A nanobody interface with the antirestriction protein of Xylella fastidiosa

The target, an antirestriction protein from Xylella fastidiosa, had the sequence: MNTPKNPITVSEVPEGDLGFMLTQLREDLIIRSESVICIWMRRLCKHYSGALWHYYRLSNGGFYMAPDLDELLEIQVDGNGFNGKMSADAAGIVATLFGLNHLVTEVAERDAVEVLIKRHELLYEFAIGHPEATAIFDAID

The starting nanobody, numbered sequentially rather than by an antibody scheme, was: QLQLVESGGGLVQAGGSMRLSCAASRNLFNYELGWHRQAPGKQRELVAKILFLSTDYADSVKGRFTISRDNTKNTVYLQMNSLKVEDTAVYYCAADRRPNRLSYWGQGTQVTVSS

Computed backbone of the complex, before any changes:
């Protein structure tokens, strides 16, 4: 078995951990990043009407956000024509990847751009091993 | 669906420089991008690859070749300096999509290094 990397684990960030995002992004981008990720969820899921969101920390240092929903979400991506169903967990990963990439286009400072790209990369690596990886990667293609 | 077109190859003298370009028909941000080469009678070998901020190179080209990308132009480049006769090959642009490892290849561009 040729598996060059240790599995990346995920854990939910406790609801009371108000400083979590300061470990992930520059302070001035925190509120913007949360807004952009949620906007992307609304763009991707026509029937999405809101939900409680949770943060997830990754053992490789990355993160994502996902809505606390039990049903499969229908995800439609205008740019690449993807149309498919996935769990709320997978949809959150997709929205976070789109959101981080969106933020890269808004930020001028090289160091801030590199942090955003690094967070995108860390989540991308986690997504490779996700049970719904095929749908996730089709959606972000 | 994804089309890759290489350009920039040709004839160059040993010690010279050349830049190869690979234009993609759409966004490559989430792809692992690479340059491979195949000399006459030899197997195709990886030359350089790039994924996000991470690059990797074959030992034979380290310090001489640089891979880079311009996401706004959907283009990946290979800057080749201090060229040697043994760098003579057809150079191919490749893009790999994870996790299914779908590979897309260009048609190749000839690089010929004369002594």
């Amino acid at each position: 078995m040729n598996t060059p990397k240790n599995p990346i684990t995920v854990s939910e960030v406790p609801e009371g951990d108000l400083g979590f995002m300061l470990t992930q992004l520059r302070e001035d981008l925190i509120i913007r990043s949360e807004s952009v990720i949620c906007i992307w969820m609304r763009r991707l899921c026509k029937h999405y009407s809101g939900a409680l969101w949770h943060y997830y920390r990754l053992s490789n240092g990355g993160f994502y956000m996902a809505p606390d929903l039990d049903e499969l979400l229908e995800i439609q991506v205008d740019g690449n024509g993807f149309n498919g169903k996935m769990s709320a967990d997978a949809a959150g990963i997709v929205a976070t990847l789109f959101g981080l990439n969106h933020l890269v286009t808004e930020v001028a400072e090289r160091d801030a751009v590199e942090v955003l790209i690094k967070r995108h990369e860390l989540l991308y690596e986690f997504a490779i091993g996700h049970p719904e990886a095929t749908a996730i990667f089709d959606a972000i293609d | 669906q994804l089309q890759l077109v290489e350009s920039g190859g040709g004839l160059v003298q040993a010690g010279g420089s050349m830049r190869l370009s690979c234009a993609a028909s759409r966004n490559l941000f989430n792809y692992e991008l690479g340059w491979h080469r195949q000399a006459p009678g030899k197997q195709r070998e990886l030359v350089a690859k790039i994924l996000f901020l991470s690059t990797d190179y074959a030992d034979s080209v380290k310090g001489r070749f640089t891979i880079s990308r311009d996401n706004t132009k959907n283009t990946v480049y290979l800057q080749m300096n201090s060229l040697k006769v043994e760098d003579t090959a057809v150079y191919y642009c490749a893009a790999d999509r994870r996790p299914n490892r779908l590979s897309y290849w260009g048609q190749g561009t000839q690089v010929t290094v004369s002594s």

The site was largely helical, combining hydrophobic and aromatic target residues (I117, Y124, I128, F137, I140) with acidic ones (E114, E121, D138 and, in a loop, D141). All three of the nanobody's binding loops, CDR1 to CDR3, reached it. Every structure and outcome described here was computed, not measured. Each mutant of the binder was built on, and compared with, the best design so far, called the template.

The mutation F52Y added a hydroxyl to a CDR2 ring that lay against target H120, E121 and Y124. For this mutant, binding was expected to be far weaker than the template's. No reliable pose emerged, so a poor fit for the hydroxyl could only be inferred.

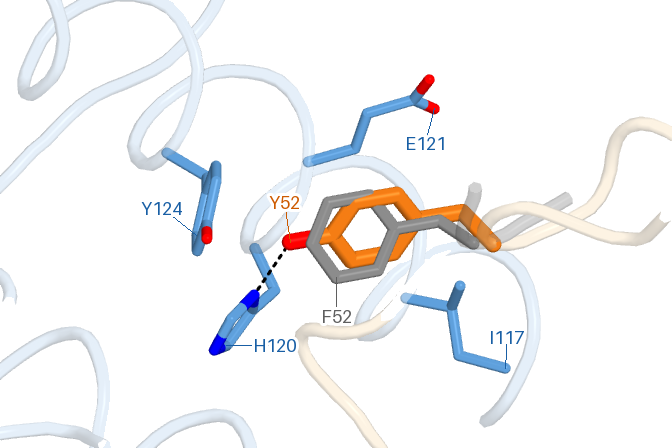
F52Y beside target I117, H120, E121 and Y124, with the old side chain gray, the new one orange and target residues blue. In every panel, a dashed line is a polar contact in that particular model; the discussion ignores those that don't recur across predictions.

In CDR1, R26N replaced an arginine that formed a salt bridge with target D141. After this mutation, the binder was predicted to hold the target much more loosely. It could not be placed with confidence, plausibly because the short, neutral asparagine could not sustain the charge pair.

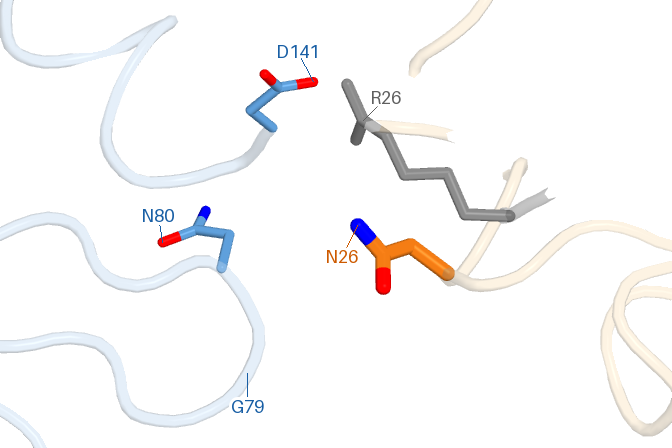
R26N near target G79, N80 and D141.

The next mutant combined L33M, R97F and P99Y. L33 had no stable contact, while in CDR3, R97 formed salt bridges with target D138 and D141, and P99 rested on target A133 and F137. Together the mutations improved predicted binding, and this mutant became the template. In a shifted pose, F97 lay against target F137, I140 and D141, Y99 met target I128 and F137, and M33 still made no lasting contact. Binder N27 gained a hydrogen bond to target N101, while binder F52 left H120 and Y124. The new rings probably covered the hydrophobic patch better, although this mutant alone could not apportion the credit.

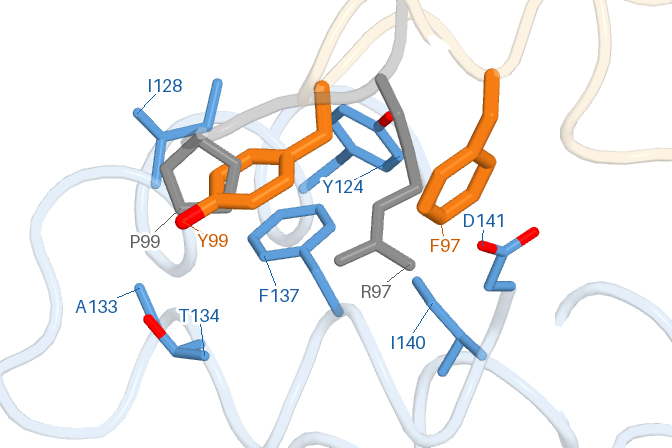
R97F and P99Y among target I128, A133, F137, I140 and D141.

N30V, L51R and R98P were then introduced together. N30 had hydrogen-bonded to target H120 and the I140 backbone, L51 had no regular partner, and R98 paired with target E121 while leaning on Y124. Binding was expected to be much weaker than the template's, and no dependable pose was found. Lost polar contacts or the backbone restraint of proline could have been responsible.

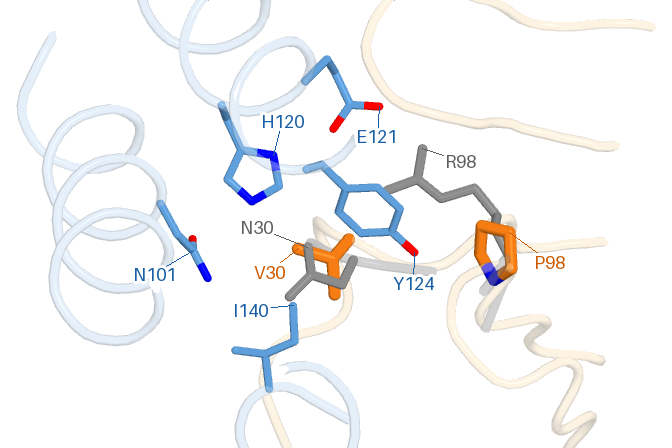
N30V and R98P, overlaid on the template's pose, near target H120, E121, Y124 and I140.

Another mutant carried R26E, F29Q and R98M. On the target, R26 had engaged N80 and D141, F29 had nestled among N101, V104, I117 and H120, and R98 had touched E121 and Y124. With these mutations, the modelled hold was far looser, and the binder's position was uncertain. A glutamate near D141 would probably be repelled, and glutamine would poorly replace a ring in partly hydrophobic surroundings.

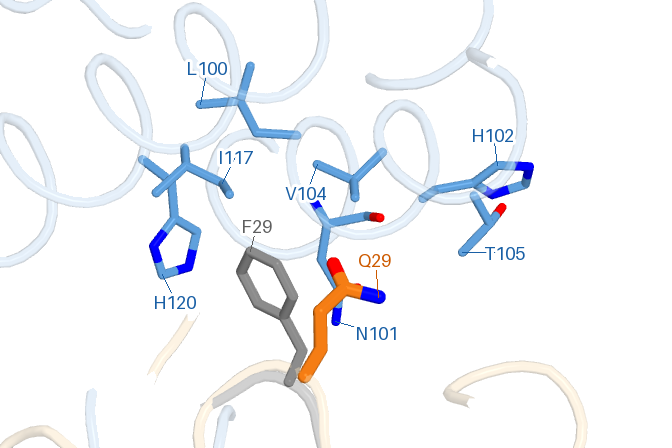
F29Q, overlaid on the template's pose, among target N101, V104, I117 and H120.

L53E put a carboxylate in place of a CDR2 leucine that rested on target R110, E114 and I117. Introduced into the template, it severely impaired predicted binding and left no trustworthy pose. Despite the nearby R110, the likely costs were repulsion from E114 and lost hydrophobic contact with I117.

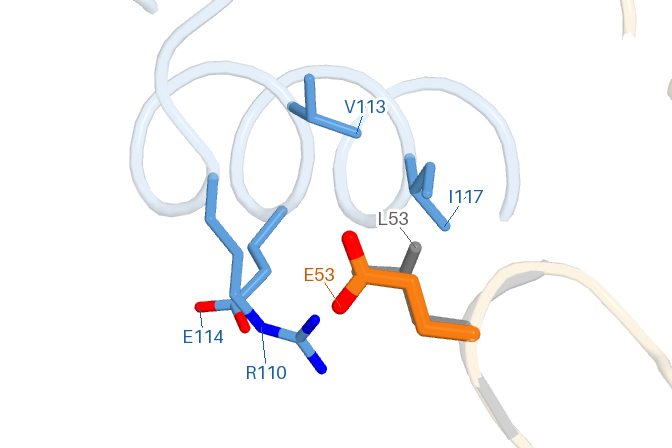
L53E, overlaid on the template's pose, near target R110, V113, E114 and I117.

L53E was also combined with F52Y and S54K. Next to the leucine's patch, F52 had touched target I117 and E121, whereas S54 lacked a steady partner. Binding was again expected to be far weaker, with no well-defined pose. The accompanying mutations evidently did not rescue L53E.

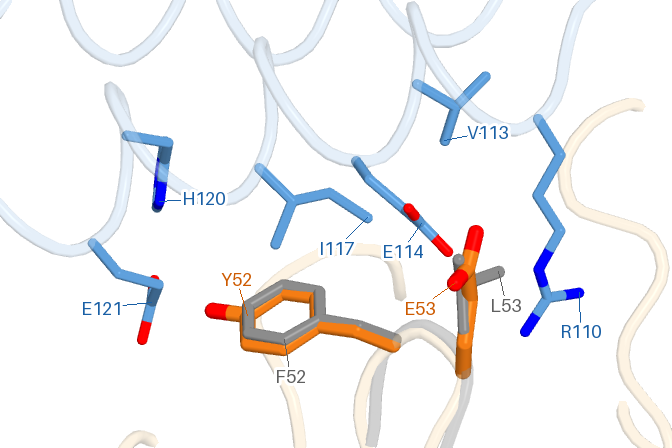
F52Y and L53E, overlaid on the template's pose, near target E114, I117, H120 and E121.

L53I, F97Y and Y99I altered the same leucine and both CDR3 rings, which flanked target F137. After these mutations, the binder was predicted to hold on much more loosely. The pose moved, and I53 only grazed target I117 and E121. Y97 hydrogen-bonded to the target's F137 backbone and I99 contacted I128, A133 and F137, but binder R26 and N27 lost hydrogen bonds. Side-chain shape thus seemed to matter as well as hydrophobicity.

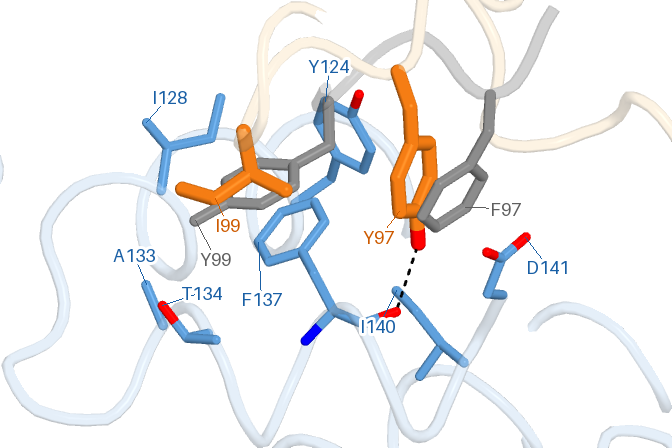
F97Y and Y99I among target I128, A133, F137 and D141.

N30S, F52Y and N100R spanned all three loops. N30 had bonded to target H120 and I140, F52 had touched target I117 and E121, and N100 had no stable contact. The combination impaired predicted binding. Y52 hydrogen-bonded to target H120 and R100 paired with target D138, but S30 merely rested on target Y124, and binder R98 exchanged E121 for E125. The new polar contacts apparently did not repay those lost.

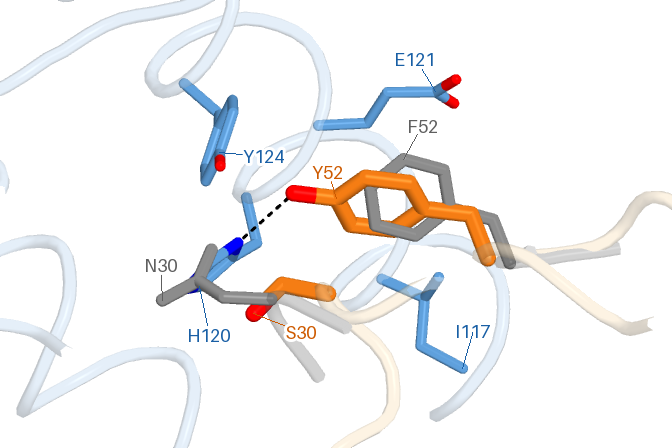
F52Y and N30S near target I117, H120, E121 and Y124, with the template overlaid on the new pose.

L102R replaced a CDR3 leucine that only brushed target D141. For this mutant, binding was expected to be stronger, and it became the template. R102 formed salt bridges with target D138 and D141. It probably restored the charge pairing once supplied by binder R97, while leaving F97 on the hydrophobic patch.

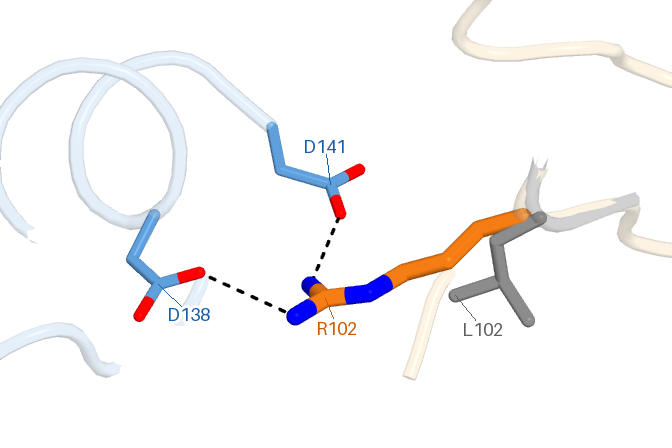
L102R beside target D138 and D141.

F97M, R98P and Y99L followed. On the target, F97 had touched F137, I140 and D141 and made a backbone hydrogen bond with Y124, R98 had engaged E121 and Y124, and Y99 had covered I128 and F137. After the mutations, the modelled hold was looser. M97 retained target I140 and D141, P98 met Y124, I128 and F137, and L99 met A133 and F137. This aliphatic packing seemed an incomplete substitute for two rings and a salt bridge.

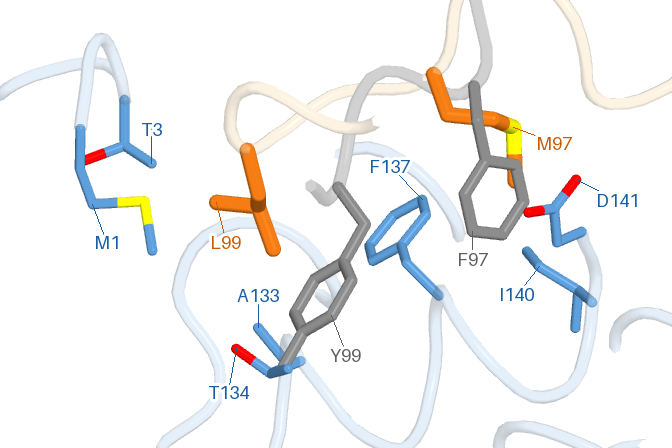
Y99L and F97M near target A133, F137, I140 and D141, with the template overlaid on the new pose.

F97R, R98P and R102P changed the ring against target F137 and the arginines paired with target E121, D138 and D141. Together they greatly impaired predicted binding. In an altered pose, R97 bridged to target D141, P98 lay on target F137, and P102 had no lasting contact. The new arginine probably could not replace both the lost charges and the aromatic packing.

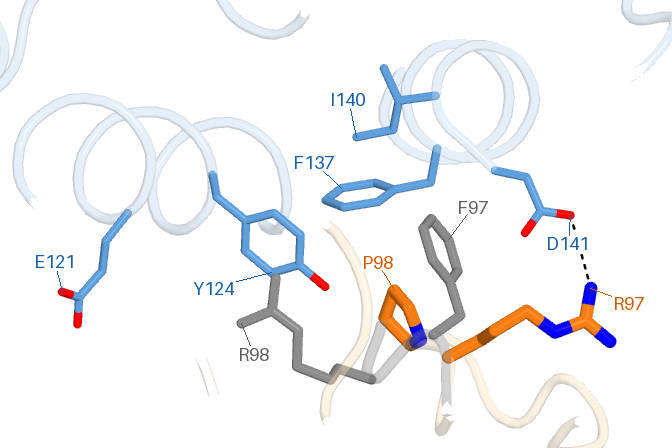
F97R and R98P near target E121, Y124, F137, I140 and D141.

F97R alone restored the starting residue where phenylalanine had contacted target Y124, F137, I140 and D141. Binding was expected to be far weaker than the template's. R97 paired with target D138, touched F137 and bonded to its backbone, but did not contact I140, and binder R98 lost its salt bridge. This isolated the value of F97, suggesting that packing mattered more here than another charge.

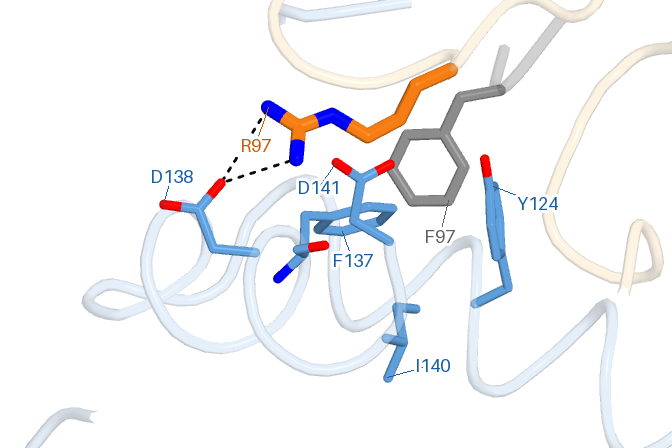
F97R among target Y124, F137, D138, I140 and D141.

Y99F, N100K and R102H altered the tyrosine on target I128 and F137, an unengaged asparagine, and the arginine bridging target D138 and D141. Afterwards, the binder was predicted to grip much more loosely. F99 kept only target I128, and neither K100 nor H102 found a steady partner. Losing the salt bridges was a likely contributor, since histidine is shorter than arginine and mostly uncharged.

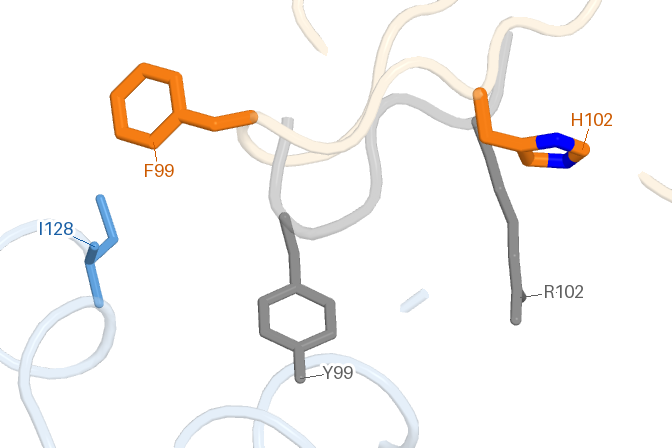
Y99F and R102H with target I128, the template overlaid on the new pose.

F52Y was tried alone in the current template, where F52 touched target I117 and E121. The mutation impaired predicted binding. Y52 kept those contacts and hydrogen-bonded to target H120, but binder R98 and R102 lost their bridges to E121 and D138, respectively. Accommodating the hydroxyl may have disturbed more valuable interactions elsewhere.

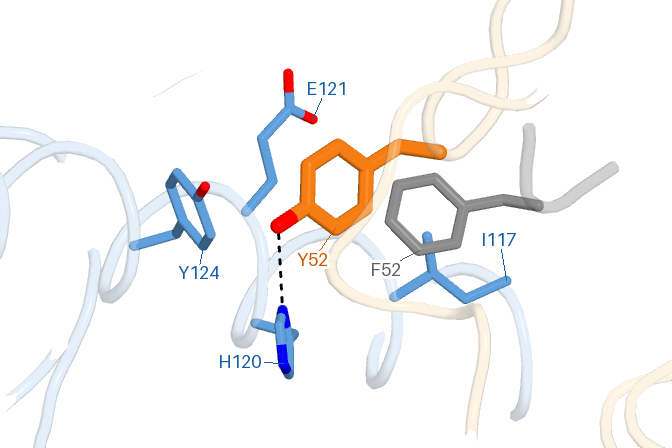
F52Y beside target I117, H120, E121 and Y124.

The best design carried L33M, R97F, P99Y and L102R. Its interface was modelled with confidence, and it was predicted to bind far better than the starting nanobody.

Its sequence was: QLQLVESGGGLVQAGGSMRLSCAASRNLFNYEMGWHRQAPGKQRELVAKILFLSTDYADSVKGRFTISRDNTKNTVYLQMNSLKVEDTAVYYCAADFRYNRRSYWGQGTQVTVSS

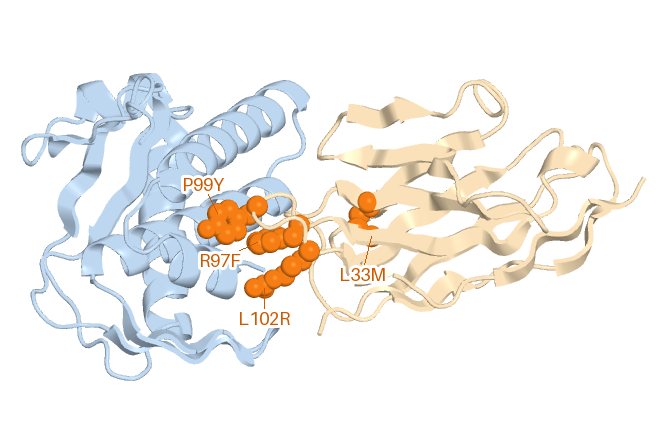
The final complex, with the target pale blue, the binder pale orange and the side chains changed from the start as orange spheres.

Overall, the predictions favored a CDR3 with aromatic rings at positions 97 and 99 over the target's I128, F137 and I140, and arginines at 98 and 102 to meet E121, D138 and D141. In CDR1, they favored keeping R26 beside target D141, along with the ring of F29 and the hydrogen bonds of N30, although the latter two were changed only in combination. In CDR2, they favored F52 and L53 against target I117. M33 had no demonstrated role. They disfavored tyrosine at 52, glutamate at 53, asparagine at 26, arginine at 97 and every combination containing proline at 98. The preferred binder brought positive charge to the target's acids without giving up its hydrophobic packing.